User: What is the target, and where does the binder sit on it?

Expert: It is a bacterial DUF3237 domain-containing protein. The binder, an antibody Fv, is modelled against a site made of strands, helical segments and nearby loops. All structures and effects on binding here are computed predictions, not measurements.

User: Here are the sequences, numbered sequentially along each chain.

Target: MLFGAAGGTFEGPKLRGEVIADGGDWALFRPDGTMSLDVRLVLKTHDGALVHMTYGGRWVTPPELRADIADPVRRYQVDPRSYYFRTNPLFETGASQYAWLNDIVCVGIGYLVGGGIAYKIAQVV

Starting binder: VH: QVQLVQSGAEVKKPGASVKVSCKAFGYTFLMFNIHWVRQAPGQGLEWVGWIHPFWGVINYAQKFQGRVTMTRDTSISTAYMELSRLRSDDTAVYYCARTLEDTYAAGIWGQGTMVTVSS VL: DIQMTQSPSSVSASVGDRVTIACRASESVKNLLNWYQQRPGKAPQLLIYAASNLQSGVPSRFSGSGSGTDFTLTINSLQPEDFATYYCQQIYSKPHTFGGGTKLEIK

Predicted starting complex, target first:
Amino acid sequence: MLFGAAGGTFEGPKLRGEVIADGGDWALFRPDGTMSLDVRLVLKTHDGALVHMTYGGRWVTPPELRADIADPVRRYQVDPRSYYFRTNPLFETGASQYAWLNDIVCVGIGYLVGGGIAYKIAQVV
Amino acid sequence: QVQLVQSGAEVKKPGASVKVSCKAFGYTFLMFNIHWVRQAPGQGLEWVGWIHPFWGVINYAQKFQGRVTMTRDTSISTAYMELSRLRSDDTAVYYCARTLEDTYAAGIWGQGTMVTVSS
Amino acid sequence: DIQMTQSPSSVSASVGDRVTIACRASESVKNLLNWYQQRPGKAPQLLIYAASNLQSGVPSRFSGSGSGTDFTLTINSLQPEDFATYYCQQIYSKPHTFGGGTKLEIK
Repeated sequence: MLFGAAGGTFEGPKLRGEVIADGGDWALFRPDGTMSLDVRLVLKTHDGALVHMTYGGRWVTPPELRADIADPVRRYQVDPRSYYFRTNPLFETGASQYAWLNDIVCVGIGYLVGGGIAYKIAQVV
Repeated sequence: QVQLVQSGAEVKKPGASVKVSCKAFGYTFLMFNIHWVRQAPGQGLEWVGWIHPFWGVINYAQKFQGRVTMTRDTSISTAYMELSRLRSDDTAVYYCARTLEDTYAAGIWGQGTMVTVSS
Repeated sequence: DIQMTQSPSSVSASVGDRVTIACRASESVKNLLNWYQQRPGKAPQLLIYAASNLQSGVPSRFSGSGSGTDFTLTINSLQPEDFATYYCQQIYSKPHTFGGGTKLEIK
């Protein structure tokens, strides 16, 4: 795992910090009920570096779970393994200590957690 | 600007039906649930139900189950509430409201639609 | 259904007073409790969500507290525009019931 993110912060063995800019959230609501994502963020590391993050993704909710996911309380009680929420993060930074981010491709698993959305991000090896 | 604009006042006889519209402006209609809340003259607020515009999933208060139908037309960003077999005690202002993103609190309200049921 | 009981049903107060309004749930709603203000002839407006969080644009003289079954809305230093009816609403379970309202009037 490269890092996890929730509640506007991120933490992992090689980097940690906060989400400081939302460059735009684009969602395509497909007729088949799938949400397609196009998200742009700016991350600020604990040591002050700026990292641009972009990701696409798919959030596929089986029809039998849609009533629960639409419910403000029950959505956080759904087992995340029962829906498919996957992203493909890429990073860009000019900070030399994080330049290795520019050379990797990642996958992310999204899930609902109390009051919001969390992600676990891993490098493809 | 984000707003909800409702259809105009209605006068109906007992036993009829009414369909109130709620058109959304200034945001992605599919992203947020639409709630319906009514208020009889001089009375408090009463939750009627909600619709999830993307999937069309609905939840009604049990009191209205069997008489209320909530729908939407995603092509014109409009939600609807239809109430059938009207009674005089259905006389109320009917509001639509949109939730805030993660709080489910009704942060944006329509102007209200007066429905009067009288013989 | 979860019953929401507001008290008092009305209160008379002067500009500058501190007012508290209580809302009690018949069973725990955790912190899933909202407060609304409604001026005569207007749609309700959100004041407080999740028991204690001020909605954007709401003056800091408004505050909310409580969890579980007992909740309080507090208005410090009443202003003329605060004379309105206040409603709590639980969103823990369907139906998302409102309290009966508290009318705040000039003394």

How do they meet?

Expert: Binder residues carry VH or VL, and unlabelled residues are the target's. In CDR-H1, VH Thr28, VH Leu30 and VH Met31 gather around Phe29, while VH Asn33 hydrogen-bonds to the Ala70 backbone. CDR-H2 spans the strands and the helix around Arg66. VH Tyr104 lies against Pro72, Arg75 and Tyr76, VL Leu32 meets Val73, and VL Lys94 forms a salt bridge with Asp71.

User: Can VH M31A/VL Y92L be regarded as beneficial for engaging the target?

Expert: Yes, the pair is predicted to be beneficial, and it becomes the working design. VH Ala31 rests on Phe29 as the methionine does, and VL Leu92, in CDR-L3, only grazes Val73, like the tyrosine it replaces. Elsewhere, VH Tyr104 gains a hydrogen bond to the Pro72 backbone. Smaller side chains may let the loops settle better, but neither swap can take the credit alone.

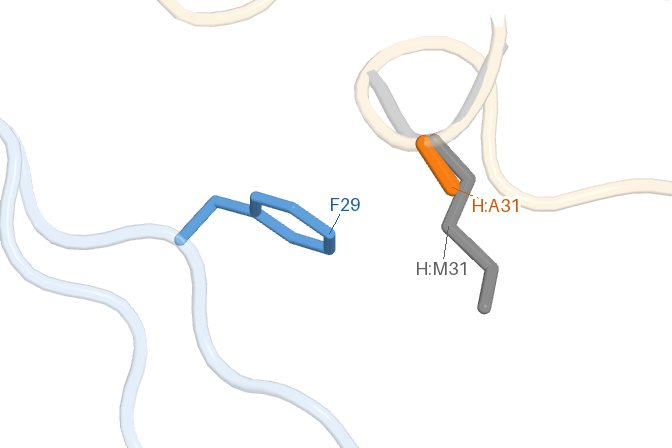
VH M31A beside target Phe29, with the old side chain gray, the new one orange and the target blue. The close-ups each come from a single predicted structure, whose polar contacts are dashed; the text counts only contacts that most of the models share.

User: Could VL I91V/L92Y boost binding to the target?

Expert: No, predicted binding falls sharply, so the pair is dropped. Both CDR-L3 positions lose their faint touch on Val73. VH contacts shift too: VH Ala31 leaves Phe29, VH Trp50 leaves Asp71 and VH Phe54 leaves Thr34, although VH Trp55 and VH Asp102 gain packing. This suggests that light-chain residues with little direct contact can influence how VH sits.

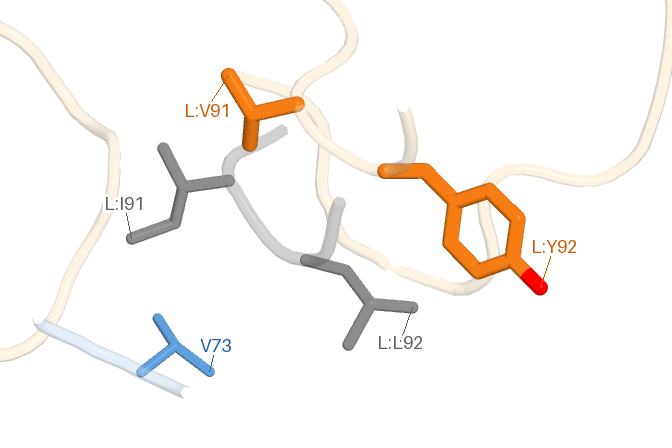
VL I91V/L92Y beside target Val73.

User: Could VH F54N cost the binder some of its grip?

Expert: Yes, the modelled grip loosens, and the phenylalanine stays. In CDR-H2, VH Phe54 covers Phe29, Gly33 and Thr34 on the strands. Asparagine still meets Phe29 and hydrogen-bonds to the Gly33 backbone, while VH Trp55 picks up Ala70. The new bond apparently cannot repay the loss of a broad ring lying across Gly33 and Thr34.

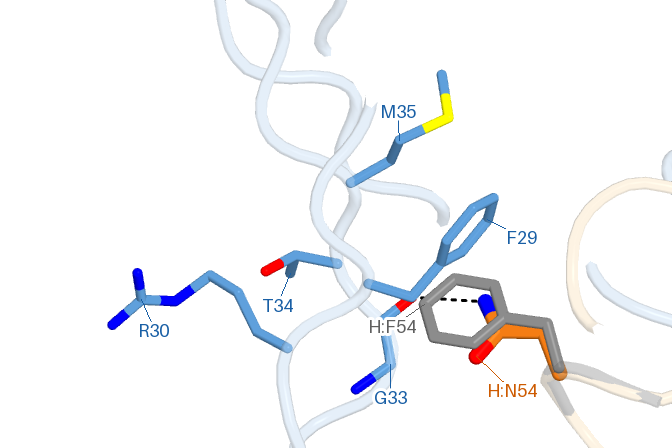
VH F54N among target Phe29, Arg30, Gly33, Thr34 and Met35.

User: True or false: VH L30F/D102F would raise affinity.

Expert: False; predicted affinity drops steeply, and both swaps are discarded. In the working design, VH Leu30 leans on Phe29, and VH Asp102, in CDR-H3, just brushes Gly115. The variant cannot be placed reliably on the target, so its contacts offer no explanation. Extra bulk or the lost charge could be responsible.

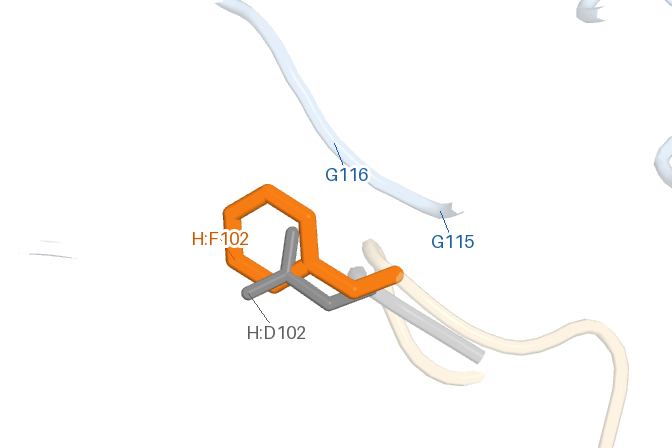
VH D102F near target Gly115 and Gly116, overlaid on the working design's pose.

User: Can VH T28F/Y104I be considered helpful for engagement?

Expert: No, it is computed to be strongly detrimental and is not kept. VH Thr28 sits against Phe29, but its larger replacement finds no stable contact. VH Ile104 still touches Pro72, yet lacks the tyrosine's packing on Tyr76 and its hydrogen bonds to Tyr76 and the Pro72 backbone. Two parts of the interface lose contacts together, so either swap could be to blame.

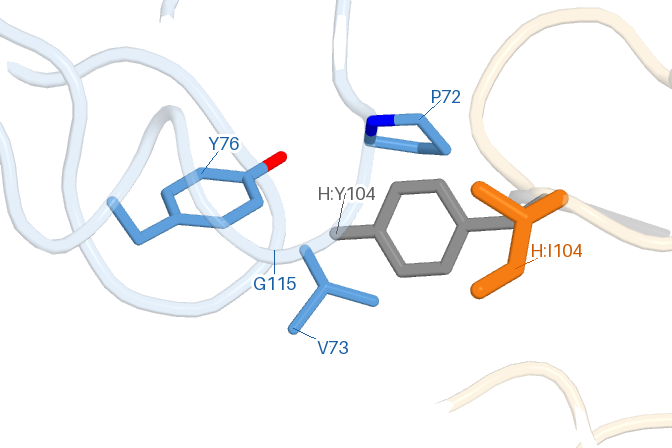
VH Y104I with target Pro72, Val73, Tyr76 and Gly115.

User: Could VL L32Y strengthen binding?

Expert: No, binding is expected to stay about level, so the leucine remains. Either side chain at this CDR-L1 position offers Val73 a nonpolar surface. Nearby, VH Tyr104 gains packing and a hydrogen bond with Arg75, while giving up its Pro72 backbone bond and its packing on Tyr76. Those changes may roughly cancel.

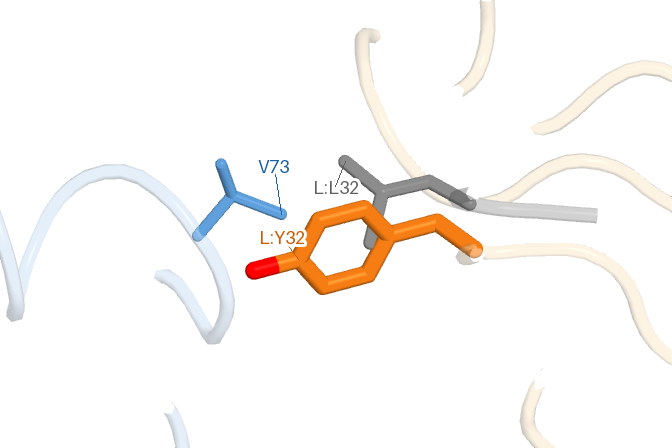
VL L32Y next to target Val73.

User: Could VH Y104T weaken the binder's hold?

Expert: No, the predicted hold is much as before, and the working design is unchanged. Threonine keeps the packing on Pro72 but loses the backbone bond there and the contacts with Tyr76, so these seem to add little overall. That casts suspicion on VH T28F in the earlier pair, although threonine and isoleucine need not behave alike at VH position 104.

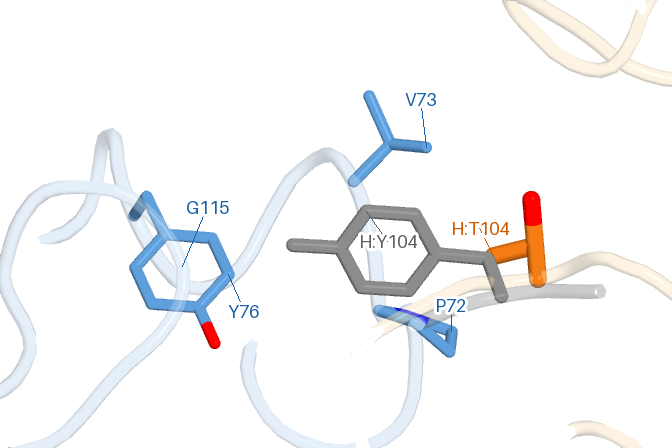
VH Y104T with target Pro72, Val73, Tyr76 and Gly115.

User: True or false: VL L92I would boost affinity.

Expert: False; computed affinity stays roughly level, and the leucine is retained. The two isomers both skim Val73, so moving the branch point plausibly matters little. VH Tyr104 loses its bond to the Pro72 backbone, again with no evident penalty.

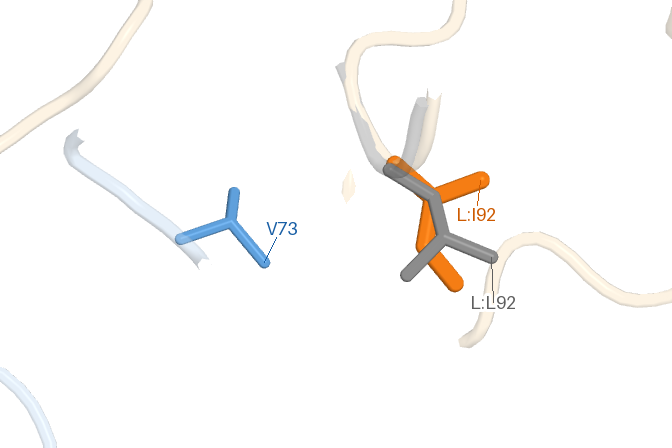
VL L92I beside target Val73.

User: Can VH F54I be counted as a benefit?

Expert: No, it is predicted to be very harmful to binding and is set aside. There is no trustworthy pose to compare with the ring's contacts on Phe29, Gly33 and Thr34. Since isoleucine is also nonpolar, hydrophobicity alone seems insufficient. A flat ring may fit these strands in a way that a branched side chain cannot.

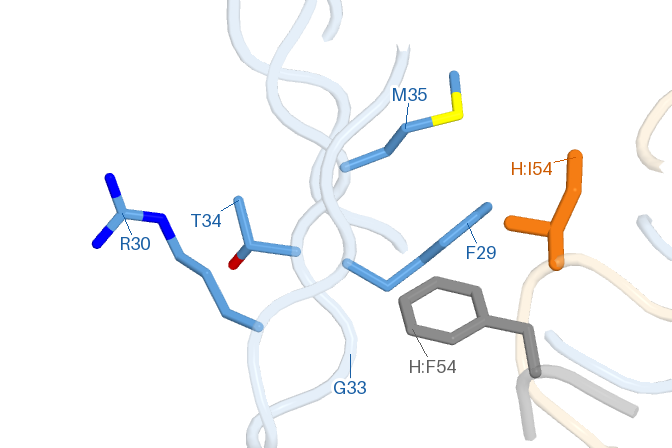
VH F54I among target Phe29, Arg30, Gly33, Thr34 and Met35.

User: Could VH T28Y/W55Y improve binding?

Expert: No, modelled binding is greatly reduced, and neither swap goes forward. VH Thr28 normally meets Phe29, while VH Trp55 nestles against Thr61, Arg66 and Ile69 and hydrogen-bonds to the Gly33 backbone. The variant's placement is too uncertain to interpret. Tyrosine may fail to match the indole's breadth and bonding geometry, but this design also puts a ring at VH position 28 again, so the cause is unresolved.

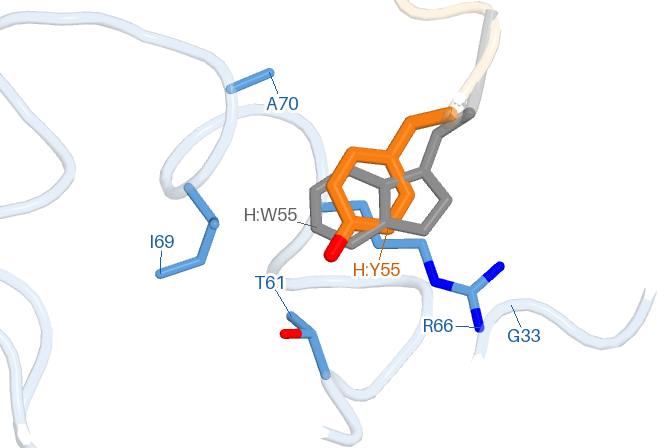
VH W55Y with target Gly33, Thr61, Arg66, Ile69 and Ala70.

User: Could VH F54E cost the binder some grip?

Expert: Yes, the predicted grip loosens severely, so VH Phe54 stays. No dependable pose emerges to show why. Glutamate removes the ring that covers Phe29, Gly33 and Thr34, and introduces a charge that is probably costly to bury. With polar, aliphatic and acidic replacements all faring worse, the aromatic face looks like the important feature.

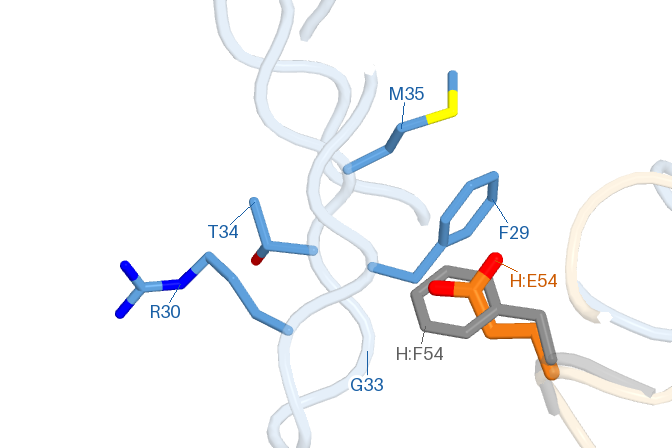
VH F54E overlaid on the working design's pose, among target Phe29, Arg30, Gly33, Thr34 and Met35.

User: True or false: VH H52F would increase affinity.

Expert: True, predicted affinity goes up, and the swap joins the working design. Both rings at this CDR-H2 position press on Ala70, and the only other contact change is that VH Tyr104 stops packing against Tyr76, so contacts alone do not explain the gain. A nonpolar phenyl ring may suit alanine's methyl group better than histidine, whose nitrogens prefer water or hydrogen-bond partners.

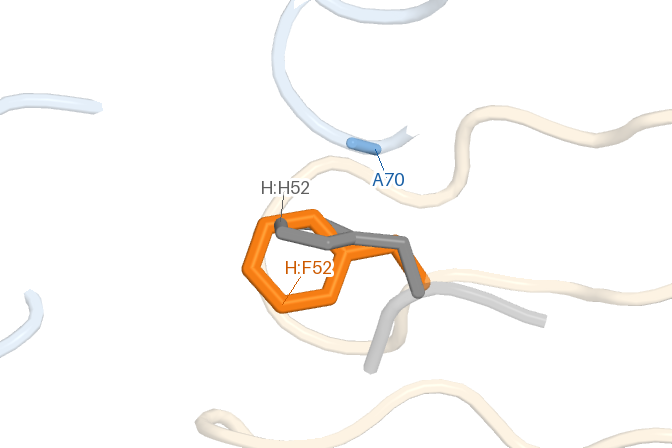
VH H52F against target Ala70.

User: With VH Phe52 in place, can VL L32Y be regarded as beneficial?

Expert: No, it is predicted to be inconsequential and is left out. VL Leu32 only grazes Val73 in this working design, and tyrosine makes fuller contact. The similar result in both backgrounds suggests that a bigger side chain against Val73 earns little.

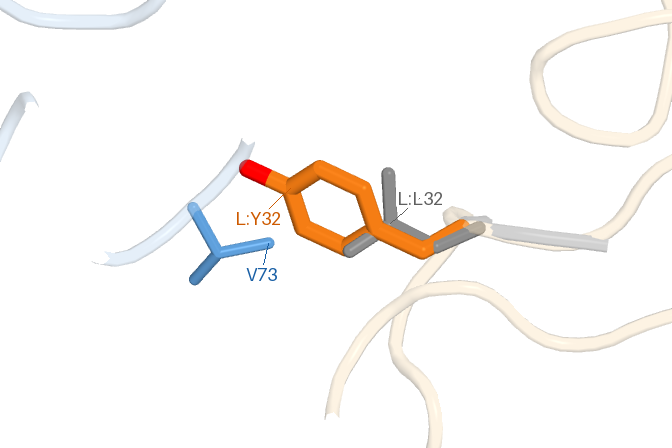
VL L32Y alongside target Val73.

User: Could VH Y104H boost binding?

Expert: Yes, binding is expected to improve, and this becomes the working design. VH Tyr104 by now only rests on Pro72, whereas histidine keeps that contact and adds a hydrogen bond to Asp71. VH Asp102 also gains a salt bridge with Arg75 and a hydrogen bond to Tyr76, and VH Trp55 reaches Ala70. The compact imidazole is a natural partner for a carboxylate, and it may leave CDR-H3 room to settle against these polar residues.

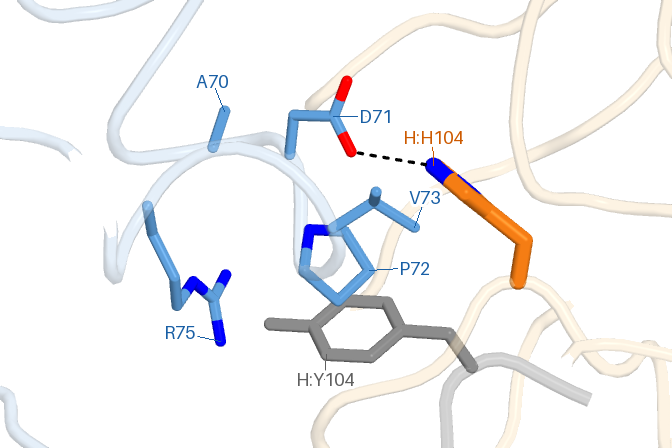
VH Y104H with target Ala70, Asp71, Pro72, Val73 and Arg75.

User: Could VH I58T loosen the grip?

Expert: No, the computed grip stays about the same, and the isoleucine is kept. Neither side chain at this CDR-H2 position makes lasting contact with the target, which probably explains the indifference.

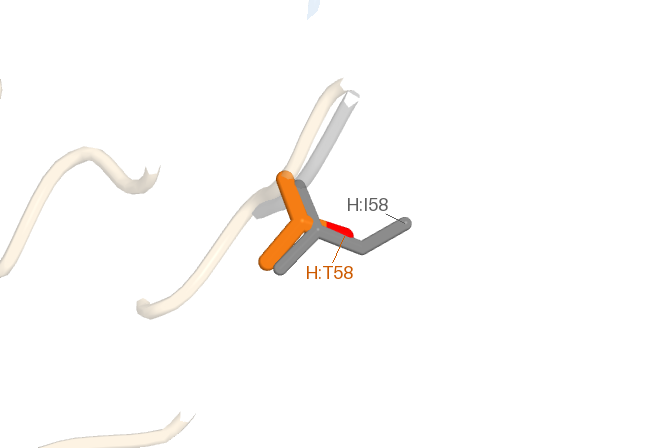
VH I58T, with no target residue close enough to draw.

User: Which design is best overall?

Expert: The one carrying VH M31A/H52F/Y104H and VL Y92L. It is predicted to bind far better than the start, with a confidently modelled interface.

Its sequence: VH: QVQLVQSGAEVKKPGASVKVSCKAFGYTFLAFNIHWVRQAPGQGLEWVGWIFPFWGVINYAQKFQGRVTMTRDTSISTAYMELSRLRSDDTAVYYCARTLEDTHAAGIWGQGTMVTVSS VL: DIQMTQSPSSVSASVGDRVTIACRASESVKNLLNWYQQRPGKAPQLLIYAASNLQSGVPSRFSGSGSGTDFTLTINSLQPEDFATYYCQQILSKPHTFGGGTKLEIK

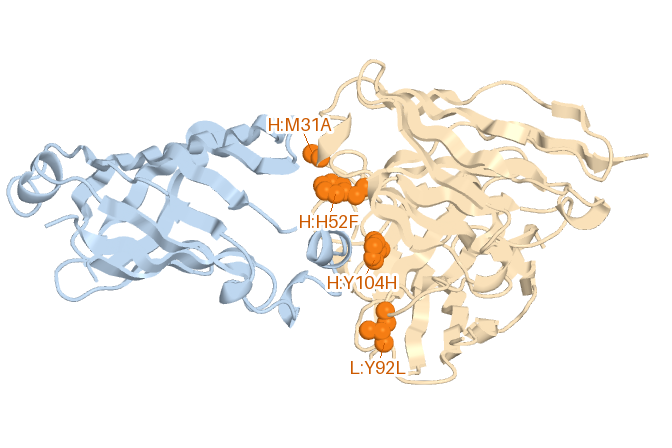
The whole final complex, with the target pale blue, the binder pale orange and side chains that differ from the start as orange spheres.

User: What does this target want from a binder?

Expert: The predictions favor an aromatic CDR-H2 core, with VH Phe52 on Met35 and Ala70, and VH Phe54 across Phe29, Gly33, Thr34 and Met35. VH Trp55 links the Gly33 backbone to the helix, though no single swap tests its importance. Around Phe29, they favor the modest side chains of VH Thr28, VH Leu30 and VH Ala31, on evidence from paired swaps only. VH Asn33, VH Trp50 and VH Val57 also make contacts but are untested.

In CDR-H3 they favor matched polar partners: VH His104 for Asp71, and VH Asp102 for Arg75 and Tyr76. At VL position 32, either leucine or tyrosine serves Val73.

They argue against replacing the ring of VH Phe54 with a polar, branched or acidic side chain. They also disfavor the paired swaps that bring aromatics to VH positions 28, 30 and 102, as well as VL I91V/L92Y, which appears to unsettle VH contacts from the edge of the site.